The starting design is a 93-residue minibinder that lays a sheet of beta strands against its target, a cupin domain-containing protein from Haloferacaceae.

Target sequence: MFGETAREGRTQGRTVMPEISSLGELESEPHAEVFETPRPRTVRLALDADERVPPHTHPGQDIVLHLVEGRVELTLDDETFELRPGELARFGGDCEISPRAVEPSTAVVVFAPADDD

Starting binder sequence: MEVEWRGRRFRAIAYPAKIPGGRYRVNIGLKDIEKGKTAAIYAVKVDENNNAEIKVFEISELYPEFELSPENERDVIEYARRVVRAQKALEAQ

Backbone model:
């Protein structure tokens, strides 16, 4: 007999259920994965005043950082750029990246694979 | 601070920040001295009673051995506690 005869057939086309997440409800700090689905990788960065993430790279990634609240000094290699709420920065993951919060800050960071071989 | 892991040398660099409630966050980067690359970042919270909670911020795919283990966790927490003690002494001046 057939193993799946009672439920044979295609479900309705493509059923899309978005993952929806609230930045304020995430518990992990300084770093929280926003979604369970791994791509696109999306991180909430929540830093207290004076908190800094050590310099690090994300090889093969392009990065967008959106500052939602606070004020962040973003160091890329040897240069530092100040971000204010509502501002976004786009940069490559091959540089050394080190954000520092001047005051309590929340940012969203999205990663995309770079089109580089 | 330099550390050795399986015959390779790493440099630990800590970034302490005071947070509410007499607590501290200490973000610690381990940098591979030979390659000049960051292998791991850990985030440690140290409370006013010197209890510590640690989590991984990032592990480089080139250094999977730096995922937390009981041995790694103990070493990182001890370093974070020393950093907090030094930071408190500085603030008392």

The binder's strands 2 to 5 meet a surface made largely of target loops. On the binder, Y15, N27 and I41 gather around target P54, while F57 rests against target P30, H31, L45 and V53. Binder R25 forms salt bridges with target E29 and E51, and binder E58 forms one with target R41.

All structures and outcomes here are computed rather than measured, so read every effect on binding as a prediction. Each step mutates the baseline, meaning the best binder so far, and is compared with it.

## Step 1: E58L

Binder E58, on strand 5, pairs its negative charge with target R41. Quick check on E58L: gain, loss, or wash?

A predicted wash, so the baseline stays. Leucine gives up the salt bridge and leans against target H56. Either the new contact offsets the loss, or the bridge contributes little to begin with.

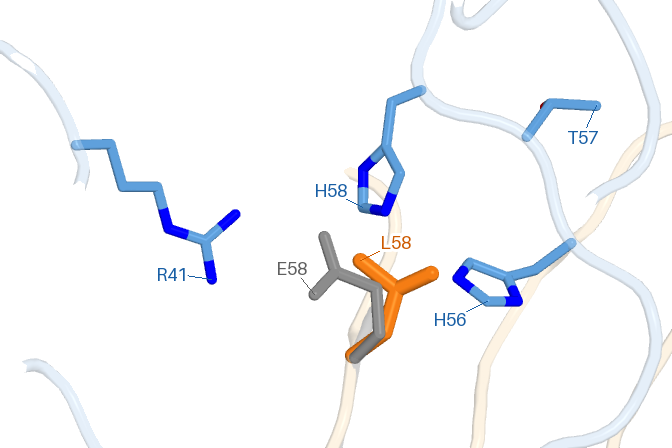
E58L near target R41, H56, T57 and H58, with the old side chain in gray, the new one in orange and target residues in blue. In every panel, a dashed line is a polar contact in that particular model; the discussion ignores those that don't recur across predictions.

## Step 2: Y15L+R25M+G29A

Y15, on strand 2, lies against target R52, P54 and P55. On strand 3, R25 bridges to target E29 and E51, and G29 grazes target P54. Suppose Y15L+R25M+G29A is introduced. What happens to binding?

It is predicted to weaken greatly, and the mutations are dropped. The binder has no reliable placement on the target. Losing an aromatic ring or a positive charge could each be responsible, but the three changes cannot be separated here.

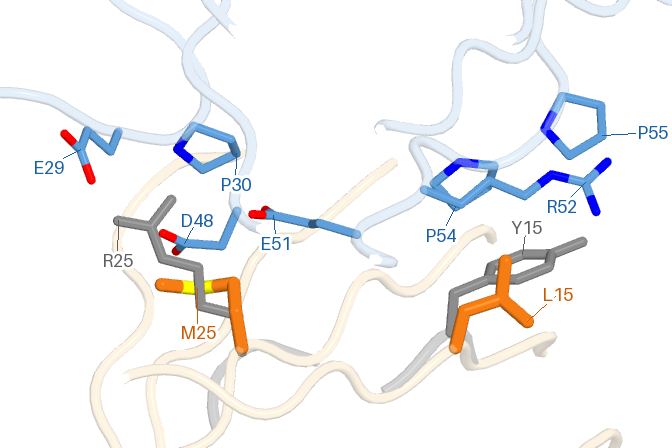
R25M and Y15L, overlaid on the baseline pose, with target E29, P30, D48, E51, R52, P54 and P55.

## Step 3: K55R

K55, on strand 5, only brushes target S28 and E29. Is the interaction likely to be reinforced by K55R?

No, it is predicted to stay much as it is, and the baseline keeps lysine. Arginine preserves the charge and adds a hydrogen bond to target S28. Such a bond at the edge of an interface competes with water, which may be why it earns so little.

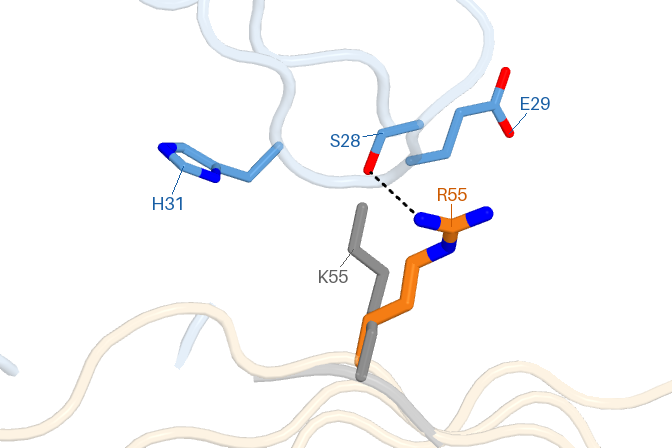
K55R with target S28, E29 and H31.

## Step 4: R25Y

R25 runs alongside target E29 and E51, pairing with both carboxylates. Is R25Y a gain, a loss, or a wash?

A large predicted loss, so arginine stays. The variant finds no dependable binding arrangement. Tyrosine can donate a hydrogen bond but carries no positive charge, and this single mutation suggests that the acidic patch needs that charge.

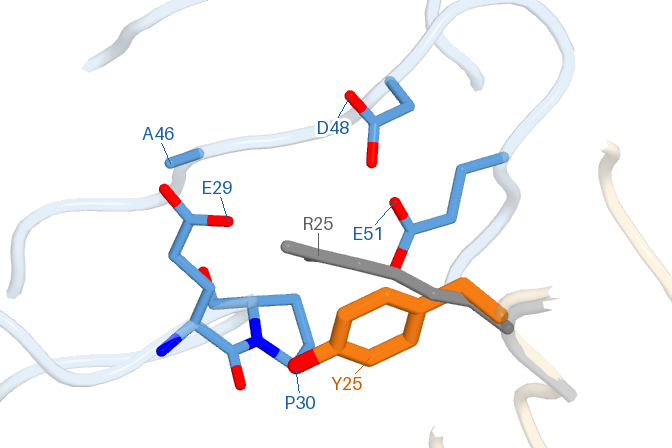
R25Y, overlaid on the baseline pose, with target E29, P30, A46, D48 and E51.

## Step 5: R25F+I28A+I41L

R25 pairs with target E29 and E51, its strand neighbor I28 skims target P54, and I41 on strand 4 sits against target P54 and H56. If the binder takes on R25F+I28A+I41L, how does its binding respond?

It is expected to weaken sharply, and the baseline stands. No trustworthy complex emerges. Removing the arginine is a plausible cause given step 4, although either isoleucine change could add to the damage.

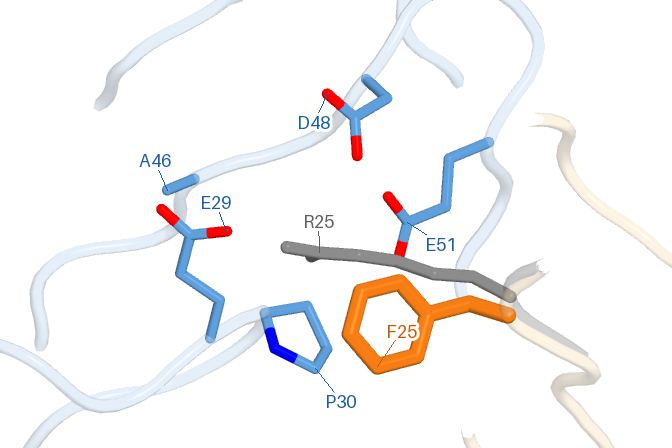
R25F, overlaid on the baseline pose, with target E29, P30, A46, D48 and E51.

## Step 6: Y15W

The side chain of Y15 covers target R52, P54 and P55. Is Y15W likely to strengthen the interaction?

No, the prediction is that it badly undermines it, so tyrosine is retained. The binder's position becomes uncertain. Aromatic rings generally stack well on prolines, but tryptophan's larger double ring may not fit where tyrosine does, and it also lacks the hydroxyl.

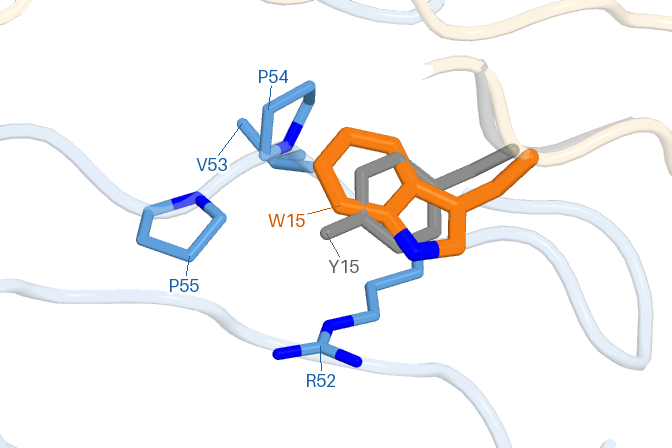
Y15W, overlaid on the baseline pose, with target R52, V53, P54 and P55.

## Step 7: A17F

A17, on strand 2, sets its methyl group against target D50 and E51. A quick call on A17F: gain, loss, or wash?

A predicted loss, and the mutation is set aside. Phenylalanine still meets target E51 but trades target D50 for D48. A bulky nonpolar ring is probably a poor neighbor for this acidic loop, whose carboxylates prefer water or polar partners.

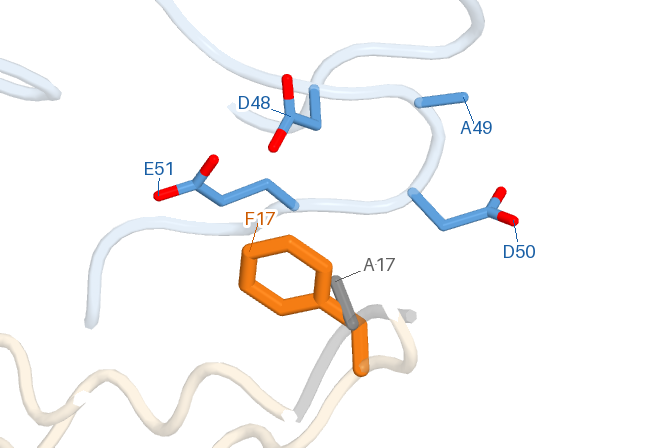
A17F with target D48, A49, D50 and E51.

## Step 8: N27K+K31E+E58P

N27, on strand 3, hydrogen-bonds to target E51 and the backbone of target R52, and touches target P54. K31, on the same strand, just reaches target E96, while E58 pairs with target R41. Suppose N27K+K31E+E58P is made. What becomes of binding?

It is predicted to fall steeply, so the set is discarded. There is no convincing pose to inspect. Lysine may be too long for position 27, and a glutamate at 31 could repel target E96, but no one mutation can be blamed.

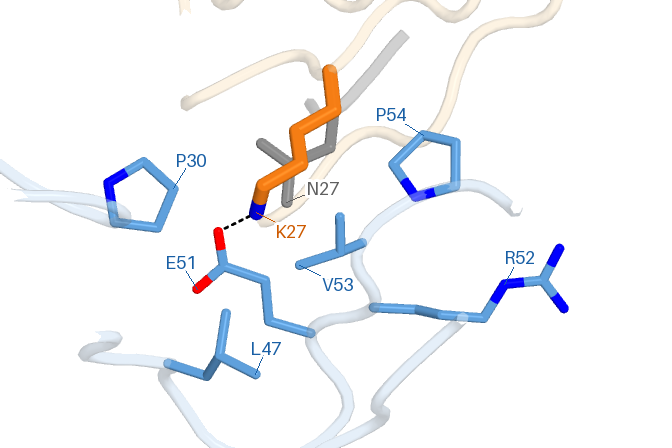
N27K with target P30, L47, E51, R52, V53 and P54.

## Step 9: I19M+R25Q+N27S

I19, on strand 2, rests on target D48. R25 supplies salt bridges to target E29 and E51, and N27 supplies hydrogen bonds to target E51 and R52. Is the interaction likely to be reinforced by I19M+R25Q+N27S?

No, it is expected to be severely undermined, and the baseline is unchanged. The modeled binder does not settle into a clear position. Glutamine is polar but neutral, so the result fits a need for charge at position 25, though the other mutations may contribute.

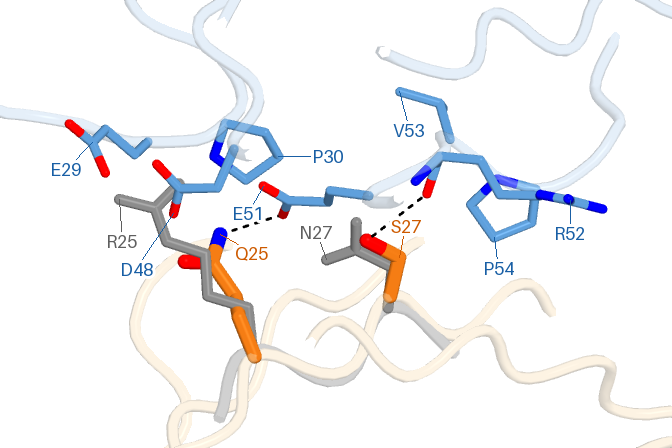
R25Q and N27S with target E29, P30, D48, E51, R52, V53 and P54.

## Step 10: P70E

P70 sits in helix 1 of the binder and has no lasting contact with the target. Does P70E come out as a gain, a loss, or a wash?

A predicted gain, and P70E enters the baseline. The glutamate makes no consistent target contact either, but binder R25 now touches target P30 and binder L62 meets target P59. Replacing proline may let the helix form more regularly and shift the binding face a little. The contacts alone do not establish the cause.

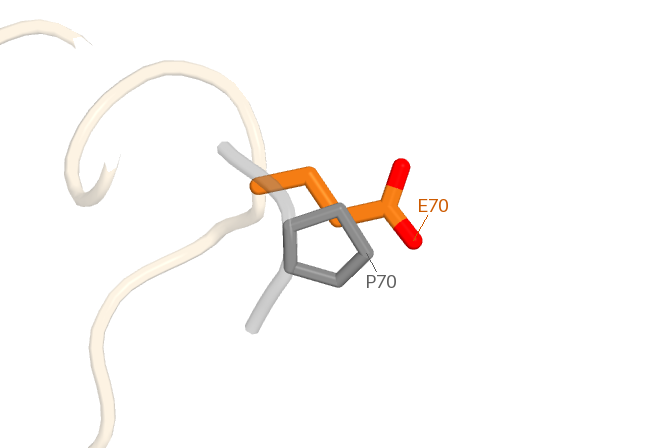
P70E, with no target residue close enough to be drawn.

## Step 11: K18G

K18, on strand 2, makes only glancing contact with target A49. Suppose K18G removes its side chain. What happens to binding?

Little change is predicted, and the mutation is not kept. Glycine remains just within reach of target A49, while binder R25 loses its contact with target P30. The lysine side chain appears to add little to the interface.

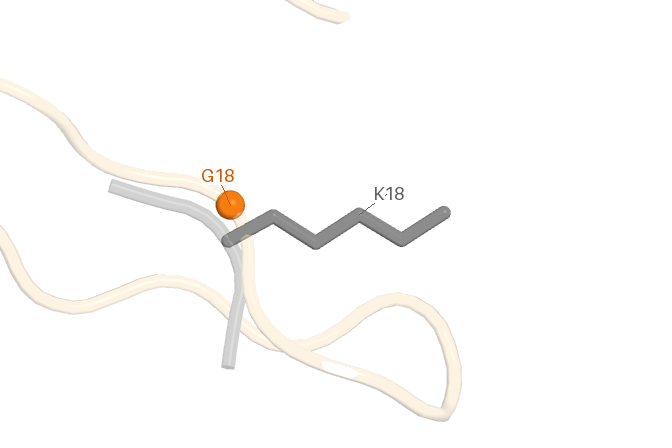
K18G, with no target residue near enough to be shown.

## Step 12: R25F

In the current baseline, R25 forms salt bridges with target E29, D48 and E51 and lies against target P30. Is R25F on its own likely to reinforce the interaction?

No, predicted binding is far weaker, and arginine remains. Phenylalanine keeps contact with target P30 and E51, but all the salt bridges disappear. Filling the space apparently cannot replace matching the charge, and this mutation could by itself account for step 5.

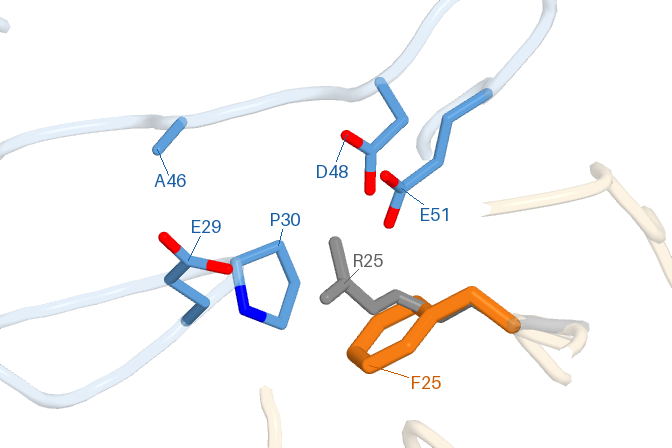
R25F with target E29, P30, A46, D48 and E51.

## Step 13: I41Q

I41 presents a branched, nonpolar side chain to target P54 and H56. Quick check on I41Q: gain, loss, or wash?

A heavy predicted loss, so isoleucine stays. The variant cannot be placed on the target with any certainty. A polar amide probably makes a poorer cover for these two rings, and glutamine also favors a beta strand less than isoleucine does.

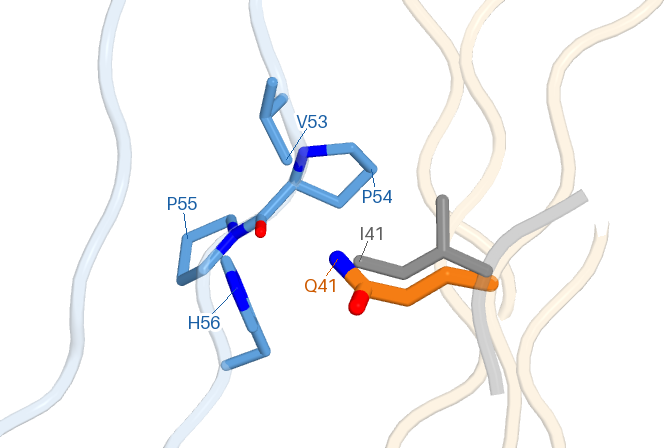
I41Q, overlaid on the baseline pose, with target V53, P54, P55 and H56.

## Step 14: E58P

E58 pairs with target R41 and, in this baseline, also lies against target H58. Suppose E58P is introduced alone. How does binding change?

It is predicted to improve, and E58P joins P70E in the baseline. Proline scarcely reaches target R41, but its binder neighbor F57 picks up target R41 and H58 while leaving target P30 and L45. Binder R25 exchanges a packing contact with target P30 for one with target E29.

Proline's constrained backbone may help by repositioning F57. As in step 1, the salt bridge at position 58 looks dispensable, and the loss in step 8 now seems more likely to involve N27K or K31E.

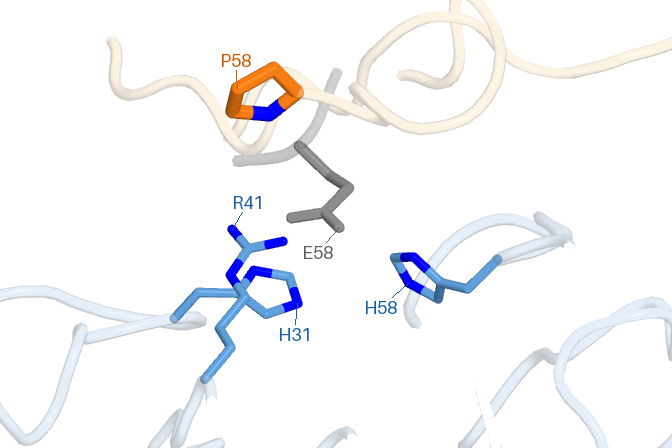
E58P with target H31, R41 and H58.

## Step 15: E61V

E61, in the loop after strand 5, hydrogen-bonds to target H58 and nestles against target H58, P59 and Q61. Is the interaction likely to be strengthened by E61V?

No, it is expected to suffer greatly, and glutamate is kept. Valine retains only a faint contact with target P59, and binder F57 loses target R41 and H58. The short nonpolar side chain cannot make the hydrogen bond, which may be what steadies this end of the interface.

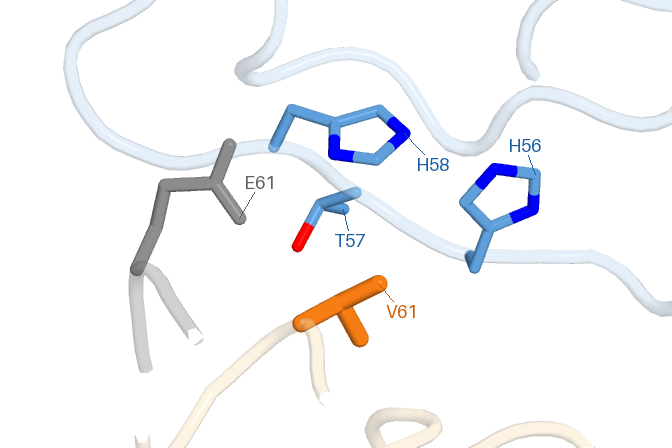
E61V with target H56, T57 and H58, the baseline binder overlaid on the variant's pose.

## Step 16: R25Y

With P70E and E58P in place, R25 still pairs with target E29 and E51. In this setting, is R25Y a gain, a loss, or a wash?

A predicted loss, though a milder one than in step 4, and the baseline holds. Tyrosine hydrogen-bonds to target E29 and rests against target E51. A neutral hydrogen bond seems to be only a partial substitute for arginine's charge.

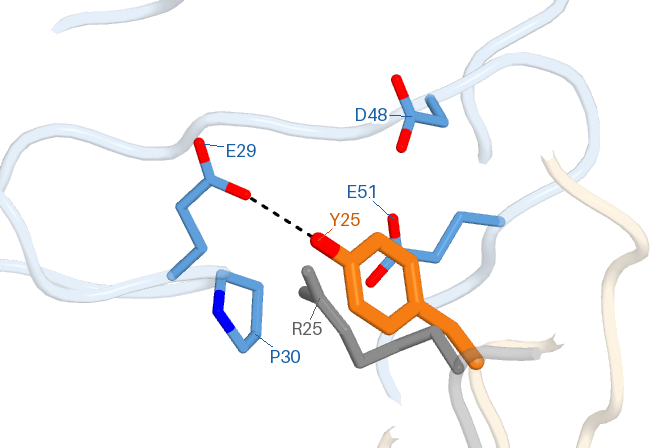
R25Y with target E29, P30, D48 and E51.

## Step 17: N27L+K55S+P58E

N27 hydrogen-bonds to target E51 and the backbone of target R52, and contacts target P54. K55 lightly brushes target S28 and E29, as P58 does target R41. Suppose N27L+K55S+P58E is introduced. What happens to binding?

It is predicted to improve, and all three mutations are carried forward, returning position 58 to its original glutamate. L27 gives up the hydrogen bonds and fits against target P30, E51, V53 and P54. S55 has no persistent target contact. E58 recovers its salt bridge with target R41, and both touches and hydrogen-bonds to target H58.

Elsewhere, binder K37 gains a salt bridge with target E96, and binder R25 and F57 regain target P30 as binder A43 loses it. R25 also loses its salt bridge with target E29 and its packing against target E51. Leucine plausibly suits the nonpolar patch of prolines and valine, but the credit belongs to the combination.

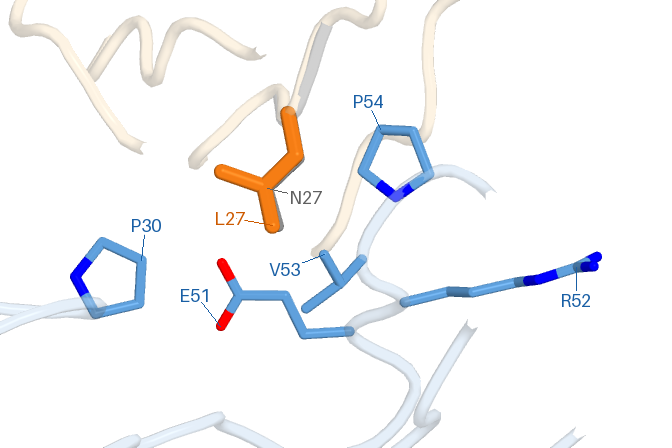
N27L with target P30, E51, R52, V53 and P54.

## Step 18: Y15K+E58D+E61L

Y15 covers target R52, P54 and P55. E58 and E61 both hydrogen-bond to target H58, with E58 also bridging to target R41 and E61 touching target P59. Is Y15K+E58D+E61L likely to reinforce the interaction?

No, it is predicted to undermine it, and the set is not adopted. K15 makes no stable target contact. The shorter D58 keeps the bridge to target R41 but loses target H58, and L61 only skims target P59 and Q61. Binder I13 gains a contact with target P54, apparently too little to compensate. How the cost divides among the mutations is unknown.

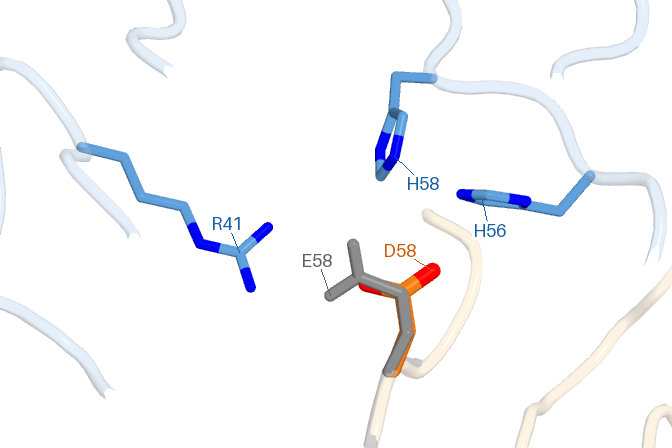
E58D with target R41, H56 and H58.

## Step 19: A17M

A17 now sits against target E51 alone. A quick call on A17M: gain, loss, or wash?

A large predicted loss, so alanine stays. No well-defined complex results. Together with A17F, this suggests there is little room beside the target's acidic loop, although the contacts do not explain why flexible methionine fares worse against its baseline than phenylalanine does.

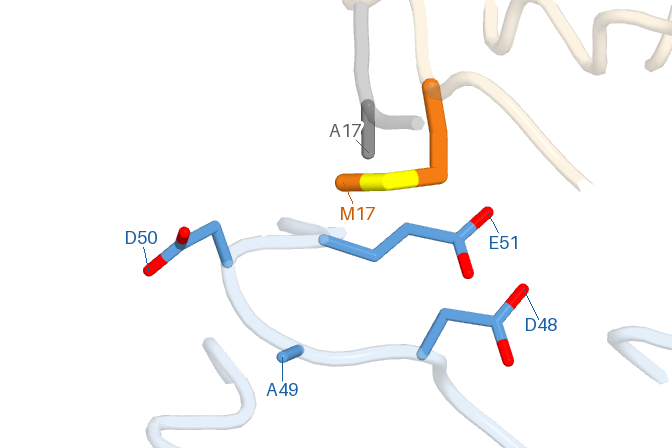
A17M with target D48, A49, D50 and E51.

## The best design and what the target wants

The best design is the baseline from step 17. It differs from the start by N27L+K55S+P70E and is predicted to bind far better, with an interface that is modeled with confidence.

Final binder sequence: MEVEWRGRRFRAIAYPAKIPGGRYRVLIGLKDIEKGKTAAIYAVKVDENNNAEISVFEISELYPEFELSEENERDVIEYARRVVRAQKALEAQ

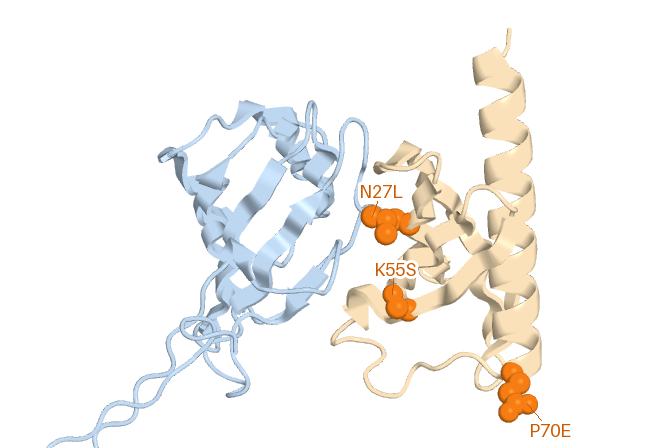
The whole final complex, with the target in pale blue, the binder in pale orange and the side chains that differ from the start as orange spheres.

The predictions favor a binder that covers the target's P30 and its stretch from V53 to H56 with well-fitted, largely nonpolar side chains. That means tyrosine at binder position 15 and isoleucine at 41, both supported by single mutations. Leucine at 27 and phenylalanine at 57 complete the cover, though the first is tested only in combination and the second is never mutated.

Around this center, the predictions favor polar partners: arginine at binder position 25 for the acidic patch of target E29, D48 and E51, and glutamate at binder position 61 for target H58. Binder position 17 does best as a small alanine. Position 58 is more tolerant, accepting glutamate, leucine or proline, and the single changes at 18 and 55 matter little. Away from the interface, glutamate is preferred to proline at position 70.

The changes to avoid, by these predictions, are neutralizing position 25, enlarging 17, replacing the tyrosine at 15 even with tryptophan, making 41 polar, and making 61 nonpolar.